Client: The target is the IPT/TIG domain of Suppressor of hairless protein from Drosophila melanogaster.

Target sequence: PIVNSLNLNGGGDVAMLELSGDNFTPHLQVWFGDVEAETMYRCTETLLCVVPEISQFRGEWLWVRQPTQVPISLVRNDGIIYATGLTFTYT

Starting antibody Fv: VH: EVQLVQSGAEVKKPGSSVKVSCKASGGNFRDLSISWVRQAPGQGLEWMGVIIPLFGKTNYAQKFQGRVTITADESTSTAYMELSSLRSEDTAVYYCARYEVGEETGELTFYWGQGTLVTVSS VL: NFMLTQPHSVSESPGKTVTISCTRSSGSIIDSYVQWYQQRPGSAPTTVIYDGSKRPSGVPDRFSGSIDSSSNSASLTISGLKTEDEADYYCQSYDDSTKSFVFGGGTKLTVL

Computed backbone of the complex, before any changes:
Amino acid sequence: PIVNSLNLNGGGDVAMLELSGDNFTPHLQVWFGDVEAETMYRCTETLLCVVPEISQFRGEWLWVRQPTQVPISLVRNDGIIYATGLTFTYT
Amino acid sequence: EVQLVQSGAEVKKPGSSVKVSCKASGGNFRDLSISWVRQAPGQGLEWMGVIIPLFGKTNYAQKFQGRVTITADESTSTAYMELSSLRSEDTAVYYCARYEVGEETGELTFYWGQGTLVTVSS
Amino acid sequence: NFMLTQPHSVSESPGKTVTISCTRSSGSIIDSYVQWYQQRPGSAPTTVIYDGSKRPSGVPDRFSGSIDSSSNSASLTISGLKTEDEADYYCQSYDDSTKSFVFGGGTKLTVL
């Protein structure tokens, strides 16, 4: 799988991230840093996920106070990690 | 080119511990998962556990829970497997293994270290 | 969790075809990513099949893999057997419930 772009579709209480790319399968989960996001498969070119609340990051609680970039990874259900090369920035 | 180079053979007494190193070159160490697999003489492959440095996560096979510790040092691109309370049945060749996903092809390529013989004898 | 069962040994003549089975004891194999490894004596394993049926670069096309949902098994098929194919072969899959890799017991292939 290859991720070409990220599109934030925010409305109401829940921000959704659309991942556009190629070769997606239903066996992929989107990870924001070390936090797994709820992921929905749409087609081979599109994944949707719920952007995790910044409070879910348990590494440094400074993440909550100083928003920063987190890497986006796709993780296959057997643990294979696809680095996307993309980051998501919390504002 | 990804290479996995392991530390040399060791002879240990029962009740002691061993720590085997696995230095990765090539690729991005942080984005890798590194598994440890052992093989007793004349026996099959047995998975021991994995570390995923990007996530800071480890998982261990139930059989080794409490005796195995897998760590990683990102600054040296080296993973470690420590097995404690050694017994004679822990005599085996210990392998580290990891996979790399081809950027253009999506092809999985598996790399195995050369193996480290650990002999546990009295 | 589950086990992967392989025959202990198989043998066949050069030029012929052999199939090595790998049966999953519980849960469906069709949703699994099955790898096959070849190990010659004194050497580290190498991958001959990944993701059930895919062949890494450099692996001869006489190696093939398949998944059979009705028997809940994976198969490694080697056609045109050569003496150099004599080795131990292991299947491997992933147990999502324990987050663990599972290896089959291994199959010794003898080419006579």
């Amino acid at each position: 799988p290859i991720v070409n772009s990220l599109n934030l579709n925010g409305g109401g209480d829940v921000a959704m991230l659309e991942l556009s790319g190629d070769n997606f399968t239903p066996h992929l989960q989107v990870w924001f840093g070390d936090v797994e996001a709820e992921t929905m498969y749409r087609c081979t070119e599109t994944l949707l996920c719920v952007v995790p609340e910044i409070s879910q990051f348990r590494g440094e609680w400074l993440w909550v106070r100083q928003p920063t970039q987190v890497p986006i990874s796709l993780v296959r259900n057997d643990g294979i990690i696809y680095a996307t090369g993309l980051t998501f920035t919390y504002t | 080119e990804v290479q996995l180079v392991q530390s040399g053979a060791e002879v240990k007494k029962p009740g002691s511990s061993v720590k085997v190193s696995c230095k990765a070159s090539g690729g991005n160490f942080r984005d890798l998962s590194i598994s440890w697999v052992r093989q007793a003489p004349g026996q099959g492959l047995e998975w021991m556990g994995v570390i995923i440095p990007l996530f800071g996560k480890t998982n261990y096979a139930q059989k080794f829970q409490g005796r195995v510790t897998i760590t990683a040092d990102e600054s040296t691109s080296t993973a470690y497997m420590e097995l404690s309370s050694l017994r004679s049945e822990d005599t085996a060749v210990y392998y580290c293994a990891r996979y790399e996903v081809g950027e253009e092809t999506g092809e999985l390529t598996f790399y195995w270290g050369q193996g480290t013989l650990v002999t546990v004898s009295s | 969790n589950f086990m992967l069962t392989q025959p202990h040994s198989v043998s066949e003549s050069p030029g012929k075809t052999v199939t090595i089975s790998c049966t999953r004891s519980s849960g469906s194999i069709i949703d699994s990513y099955v790898q096959w490894y070849q190990q010659r004596p004194g050497s580290a394993p190498t991958t001959v099949i990944y993701d059930g049926s895919k062949r890494p670069s450099g692996v001869p096309d006489r190696f093939s893999g398949s998944i059979d949902s009705s028997s809940n098994s994976a198969s490694l098929t080697i056609s045109g057997l050569k003496t150099e194919d004599e080795a131990d072969y292991y299947c491997q899959s992933y147990d999502d419930s324990t987050k663990s890799f599972v290896f089959g017991g291994g199959t010794k292939l003898t080419v006579l």

Consultant: Every structure and binding outcome discussed here is computed, with no measurement behind it.

Client: Numbering each chain sequentially, with H: and L: for the antibody's heavy and light chains and no prefix for the target, how does H:Y99L with H:V101Y and L:Y94R fare?

Consultant: It comes out far behind the starting design in the prediction. Originally, H:Tyr99 rests on the target's Ile80, H:Val101 on Tyr82, and L:Tyr94 on the loop residues Asn77 and Asp78. The variant has no reliable placement, so its contacts are unknown and no single substitution can be blamed.

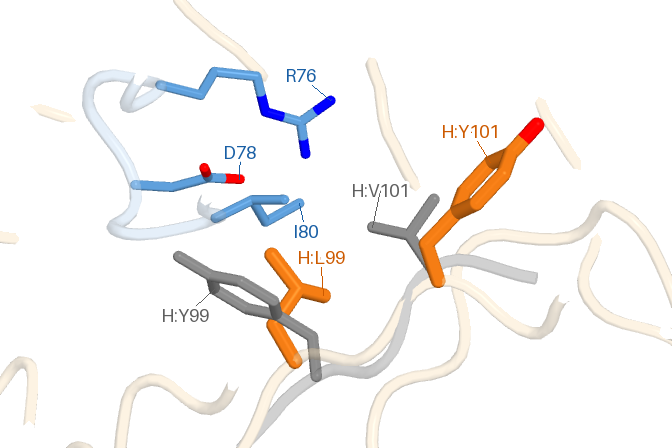
H:Y99L and H:V101Y near target Arg76, Asp78 and Ile80, with the old binder overlaid on the new pose, old side chains gray, new ones orange and target residues blue. Each close-up shows one of several predicted models, with close polar atoms joined by dashes; the text counts only contacts that most of the models share.

Client: What about H:F55H alone?

Consultant: That probably comes out behind. H:Phe55, in CDR-H2, lies against Trp31, Gly33, Asp34, Val75 and Ile81. Histidine keeps Trp31 and Asp34 and hydrogen-bonds to the Gly33 backbone, but loses Val75 and Ile81. Although other heavy-chain residues gain contacts with Trp61 and Asp34, a smaller, more polar ring seems less suited to this hydrophobic patch.

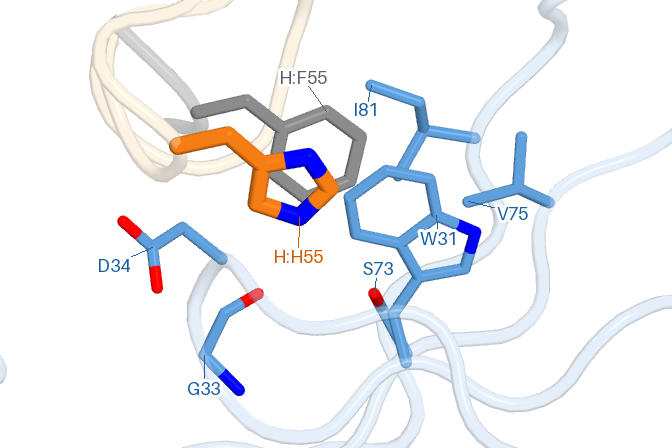
H:F55H among target Trp31, Gly33, Asp34, Val75 and Ile81.

Client: And H:F55Y with H:L108Y and L:Y33L?

Consultant: The prediction puts it far behind, without a dependable pose. Position H:55 gains a hydroxyl, a bulky ring replaces the leucine on Ile80, and CDR-L1 loses the tyrosine that meets His27, Arg76 and Asp78. Any of these could disturb the fit.

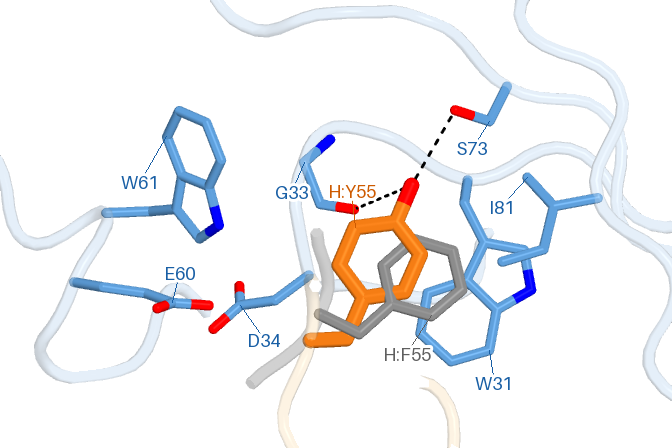
H:F55Y with target Trp31, Asp34, Trp61 and Ile81.

Client: How do H:F55R, L:D51Q and L:Y94K do together?

Consultant: They come out far behind. Two aromatic side chains become positively charged, while L:Asp51 in CDR-L2 loses the charge behind its salt bridge to Arg76. Both packing and charge pairing plausibly suffer, though the new pose is too uncertain to show it.

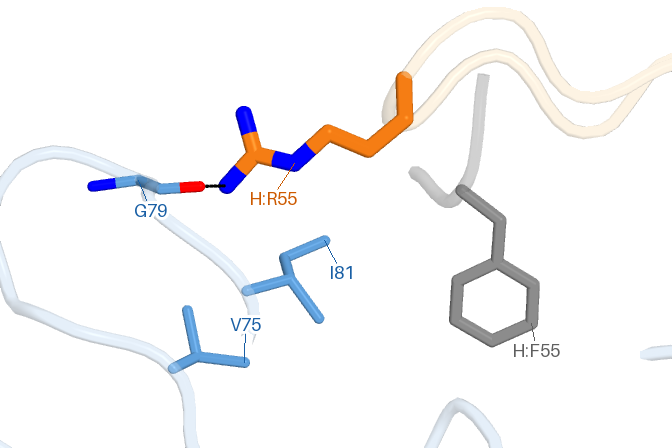
H:F55R near target Val75, Gly79 and Ile81, with the old binder overlaid on the new pose.

Client: What happens with H:Y99L, L:Y33H and L:Y94H?

Consultant: This variant falls behind in the prediction. The replaced tyrosines cover His27, Arg76, Asn77, Asp78 and Ile80 between them. Smaller side chains may cover that surface less well, but there is no trustworthy pose to check.

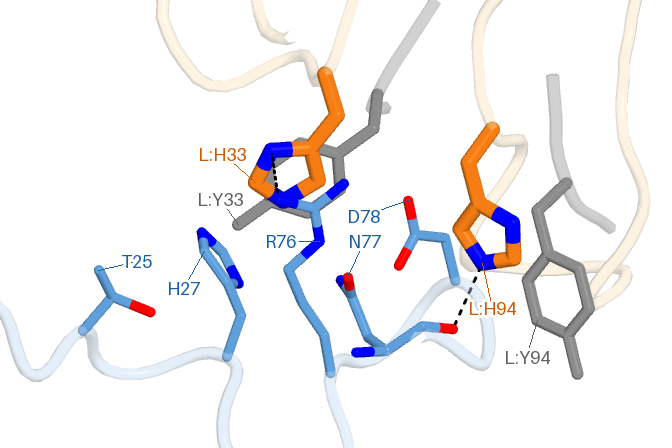
L:Y33H and L:Y94H beside target His27, Arg76, Asn77 and Asp78.

Client: Suppose H:F55H is combined with L:Y33N and L:Y94R.

Consultant: Then the design comes out far behind, and its placement is unresolved. H:F55H alone is already a probable setback, and removing both light-chain rings from around Asp78 may add to the cost.

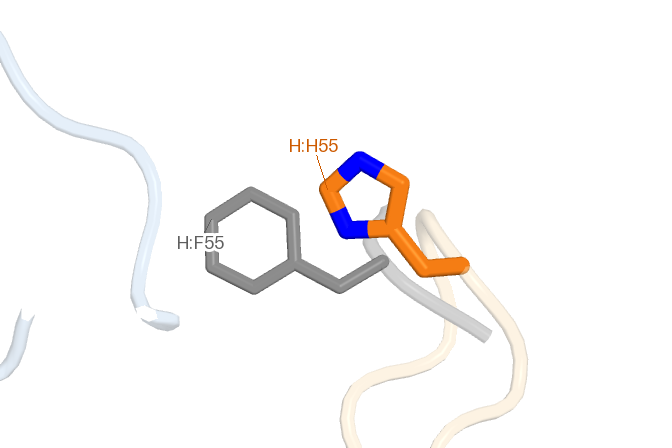
H:F55H with the old binder overlaid on the new pose and no target residue near enough to draw.

Client: What about just H:V101Y and L:Y94R?

Consultant: Far behind again in the prediction, even with H:Tyr99 retained. The original residues touch Tyr82 and the Asn77–Asp78 loop, respectively. Arginine might look like a natural partner for Asp78, but a salt bridge needs suitable geometry, and no credible pose emerges here.

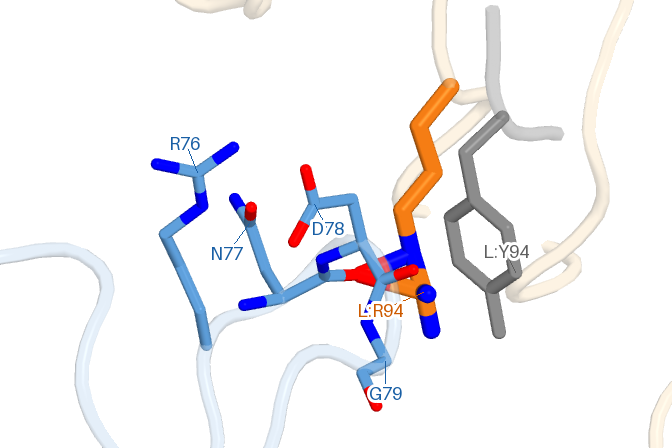
L:Y94R with target Arg76, Asn77, Asp78 and Gly79.

Client: How does H:V101W with L:Y33E compare?

Consultant: It comes out about level, so the starting design remains the current lead. Tryptophan keeps valine's contact with Tyr82, while glutamate keeps only Arg76 among the tyrosine's partners. The pose shifts: H:Phe55 leaves Asp34, H:Glu103 reaches Ala83, and hydrogen bonds join H:Tyr99 to the Asp78 backbone and the L:Asp31 backbone to His27. These gains may offset the losses.

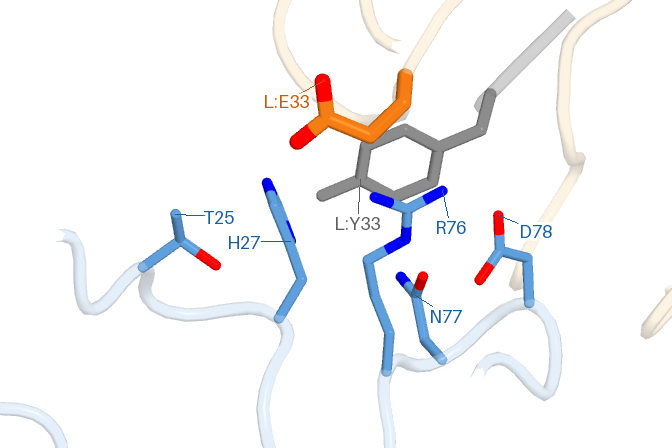
L:Y33E beside target His27, Arg76, Asn77 and Asp78.

Client: And H:E103F, L:Y94N and L:D96H?

Consultant: That set lands far behind, with no settled pose. In the current lead, H:Glu103 only grazes Ile2 and L:Asp96 only brushes Asn77. L:Tyr94 has the more substantial contact, making its loss a reasonable but unproven suspect.

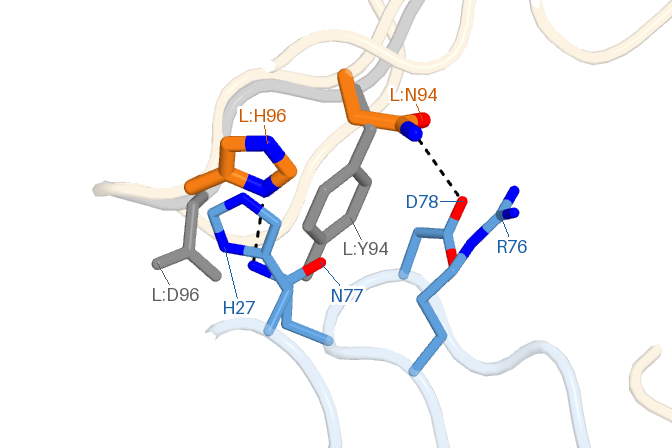
L:Y94N and L:D96H near target His27, Arg76, Asn77 and Asp78, with the old binder overlaid on the new pose.

Client: What do H:I52F and H:L54Y do in CDR-H2?

Consultant: They leave the prediction essentially unchanged and are not kept. Position H:52 trades Ile81 for Gly79, and H:Tyr54, like the leucine before it, only skims the target. H:Lys57 gains a salt bridge to Glu36 and L:Asp31 engages His27, but H:Val101 loses Tyr82. The larger rings appear to redistribute contacts without net benefit.

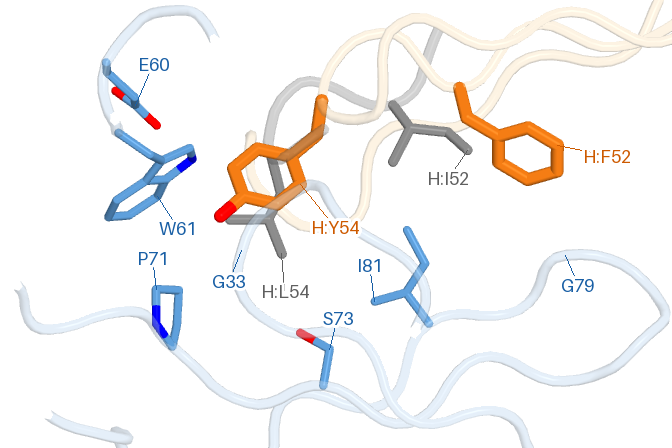
H:L54Y and H:I52F with target Trp61, Pro71, Gly79 and Ile81.

Client: What about H:I52L, H:V101Y and L:T98V?

Consultant: This variant also comes out about level and is set aside. H:Leu52 still meets Ile81, H:Tyr101 still meets Tyr82, and position L:98 has no steady contact either way. H:Ser33 gains a hydrogen bond to the Gly79 backbone, while H:Phe55 loses Asp34 and H:Leu108 loses Ile80. Since H:V101Y is tolerated here, L:Y94R looks the likelier problem in their earlier pairing.

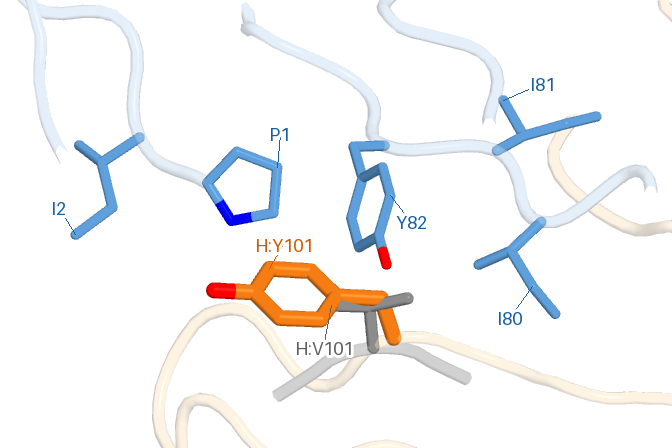
H:V101Y near target Ile2, Ile80, Ile81 and Tyr82.

Client: How about H:V101L with L:D51W and L:Y94R?

Consultant: It comes out far behind and cannot be placed with confidence. Other variants keep the Tyr82 contact with larger residues at H:101, so suspicion falls more on removing the acid paired with Arg76 and the ring against Asn77 and Asp78.

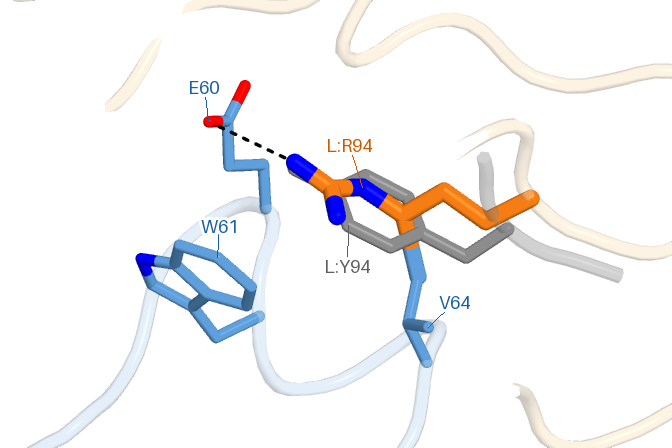
L:Y94R near target Glu60, Trp61 and Val64, with the old binder overlaid on the new pose.

Client: And H:D31V with L:Y94N?

Consultant: The prediction places that pair behind. H:Asp31, in CDR-H1, originally touches Ala83, and the variant's own contacts are uncertain. Every replacement of L:Tyr94 so far accompanies a setback, suggesting that its ring matters, although it never changes alone.

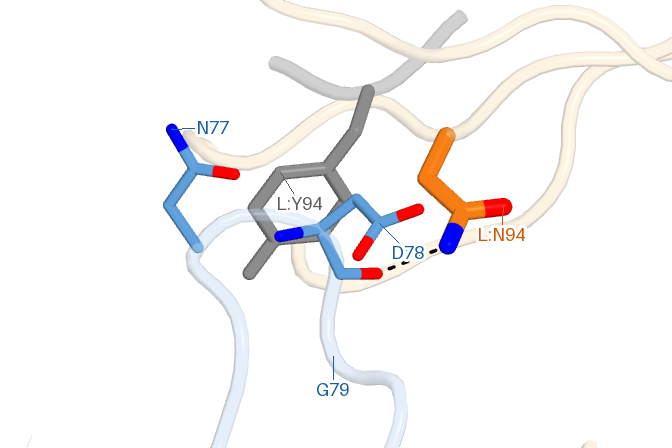
L:Y94N beside target Asn77, Asp78 and Gly79.

Client: What comes of H:Y99F with L:D96N?

Consultant: They come out far behind, with no reliable pose. One removes a hydroxyl from the ring on Ile80, and the other neutralizes a residue that hardly reaches Asn77. Those contacts do not explain so large a drop.

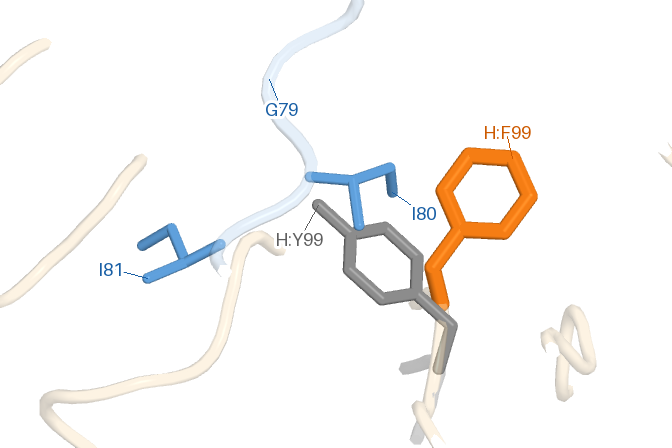
H:Y99F with target Gly79, Ile80 and Ile81.

Client: What about H:Y99R alone?

Consultant: It comes out far ahead in the prediction and becomes the current lead. This CDR-H3 arginine keeps the tyrosine's contact with Ile80 and adds a salt bridge to Asp78 and a hydrogen bond to that residue's backbone. Its long side chain apparently supplies both packing and charge pairing, outweighing the nearby positive charge of Arg76. Elsewhere, H:Ile52 gains Gly79, H:Leu54 gains Ile81, and L:Tyr33 hydrogen-bonds to Asn77. Here the credit belongs to a single substitution.

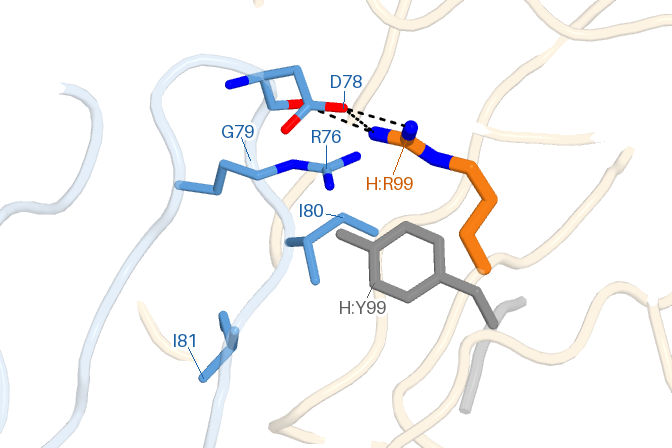
H:Y99R among target Arg76, Asp78, Gly79, Ile80 and Ile81.

Client: On that background, how do H:N28S, H:D31Y and H:L32V fare?

Consultant: They come out ahead, and all three join the current lead. H:Asp31 only grazes Ile81 in the preceding design, whereas tyrosine lies against Ile81 and Ala83. A ring plausibly suits those nonpolar strand residues better than a carboxylate. Positions H:28 and H:32 make no steady contact before or after, but they could influence the loop's shape, so the gain belongs to the group.

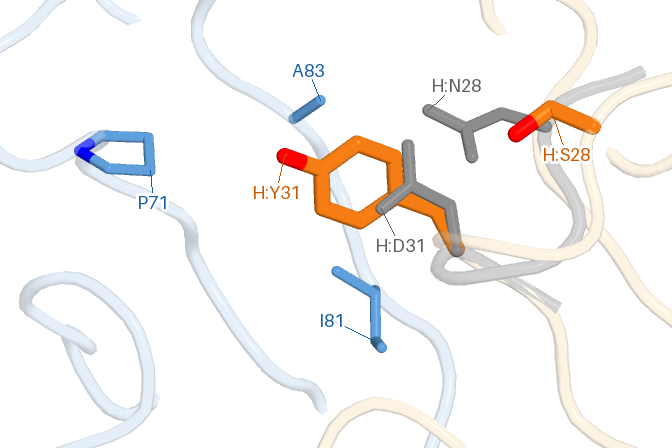
H:D31Y and H:N28S with target Pro71, Ile81 and Ala83.

Client: And H:L108N with L:Y33V?

Consultant: That variant falls far behind the current lead and lacks a convincing pose. Asparagine puts a polar amide where leucine meets Ile80. Valine cannot make the tyrosine's hydrogen bond to Asn77 and has less reach toward Arg76 and Asp78. Either change could be responsible.

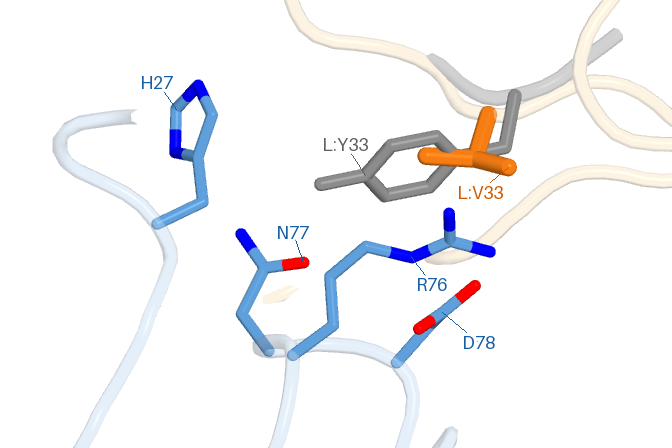
L:Y33V beside target His27, Arg76, Asn77 and Asp78.

Client: What about H:I52L with H:L108I?

Consultant: This pair comes out slightly ahead in the prediction and is carried forward. H:Ile108 stays on Ile80, and H:Leu52 keeps Gly79, but both H:Leu52 and H:Leu54 lose touch with Ile81. The swaps preserve hydrophobic character, and the contacts offer no clear reason for the small gain.

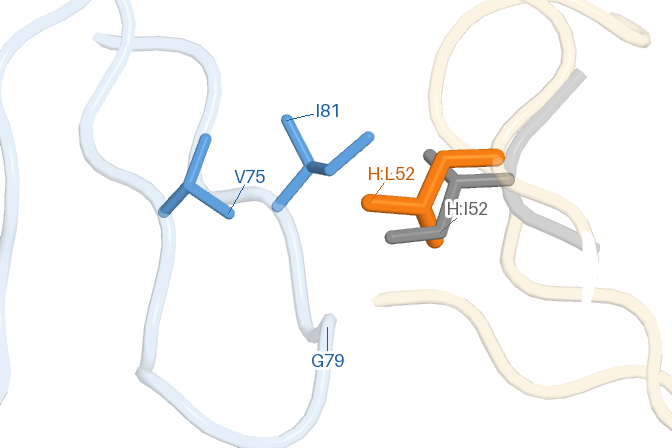
H:I52L near target Val75, Gly79 and Ile81.

Client: Which design is best overall?

Consultant: That latest one, which comes out far ahead of the start with a confidently predicted interface. It carries H:N28S, H:D31Y, H:L32V, H:I52L, H:Y99R and H:L108I, and its light chain is unchanged.

Final sequence: VH: EVQLVQSGAEVKKPGSSVKVSCKASGGSFRYVSISWVRQAPGQGLEWMGVILPLFGKTNYAQKFQGRVTITADESTSTAYMELSSLRSEDTAVYYCARREVGEETGEITFYWGQGTLVTVSS VL: NFMLTQPHSVSESPGKTVTISCTRSSGSIIDSYVQWYQQRPGSAPTTVIYDGSKRPSGVPDRFSGSIDSSSNSASLTISGLKTEDEADYYCQSYDDSTKSFVFGGGTKLTVL

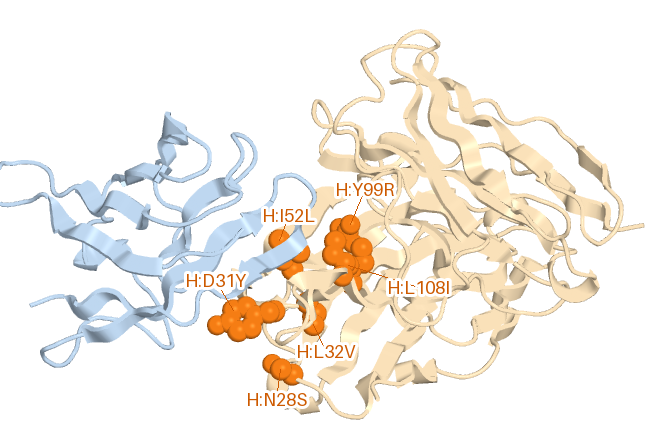
The whole final complex, with the target pale blue, the binder pale orange and side chains that differ from the start as orange spheres.

Client: So what does this target want from a binder?

Consultant: The predictions favor polar partners for Arg76, Asn77 and Asp78, with hydrophobic cover on the neighboring strands. The clearest preference is arginine at H:99, pairing with Asp78 while resting on Ile80. In the final model, L:Asp51 pairs with Arg76, and L:Tyr33 and L:Tyr94 lie against the Asn77–Asp78 loop and hydrogen-bond to Asn77, as does L:Asp96. L:Phe101 also touches Asp78, and H:Arg30 forms a salt bridge with Glu60.

On the nonpolar surface, they favor phenylalanine at H:55 against Trp31, Val75 and Ile81, aliphatic residues at H:52 and H:108, and probably tyrosine at H:31 over Ile81 and Ala83. Position H:101, on Tyr82, appears permissive, accepting valine, tyrosine or tryptophan.

The predictions argue against replacing L:Tyr94, making H:55 more polar, or removing the acids at L:51 and L:96. Replacing L:Tyr33 also looks risky, since only the variant with glutamate there holds level. Most of these cautions rest on combined substitutions, so they are less certain than the predicted benefit of H:Arg99.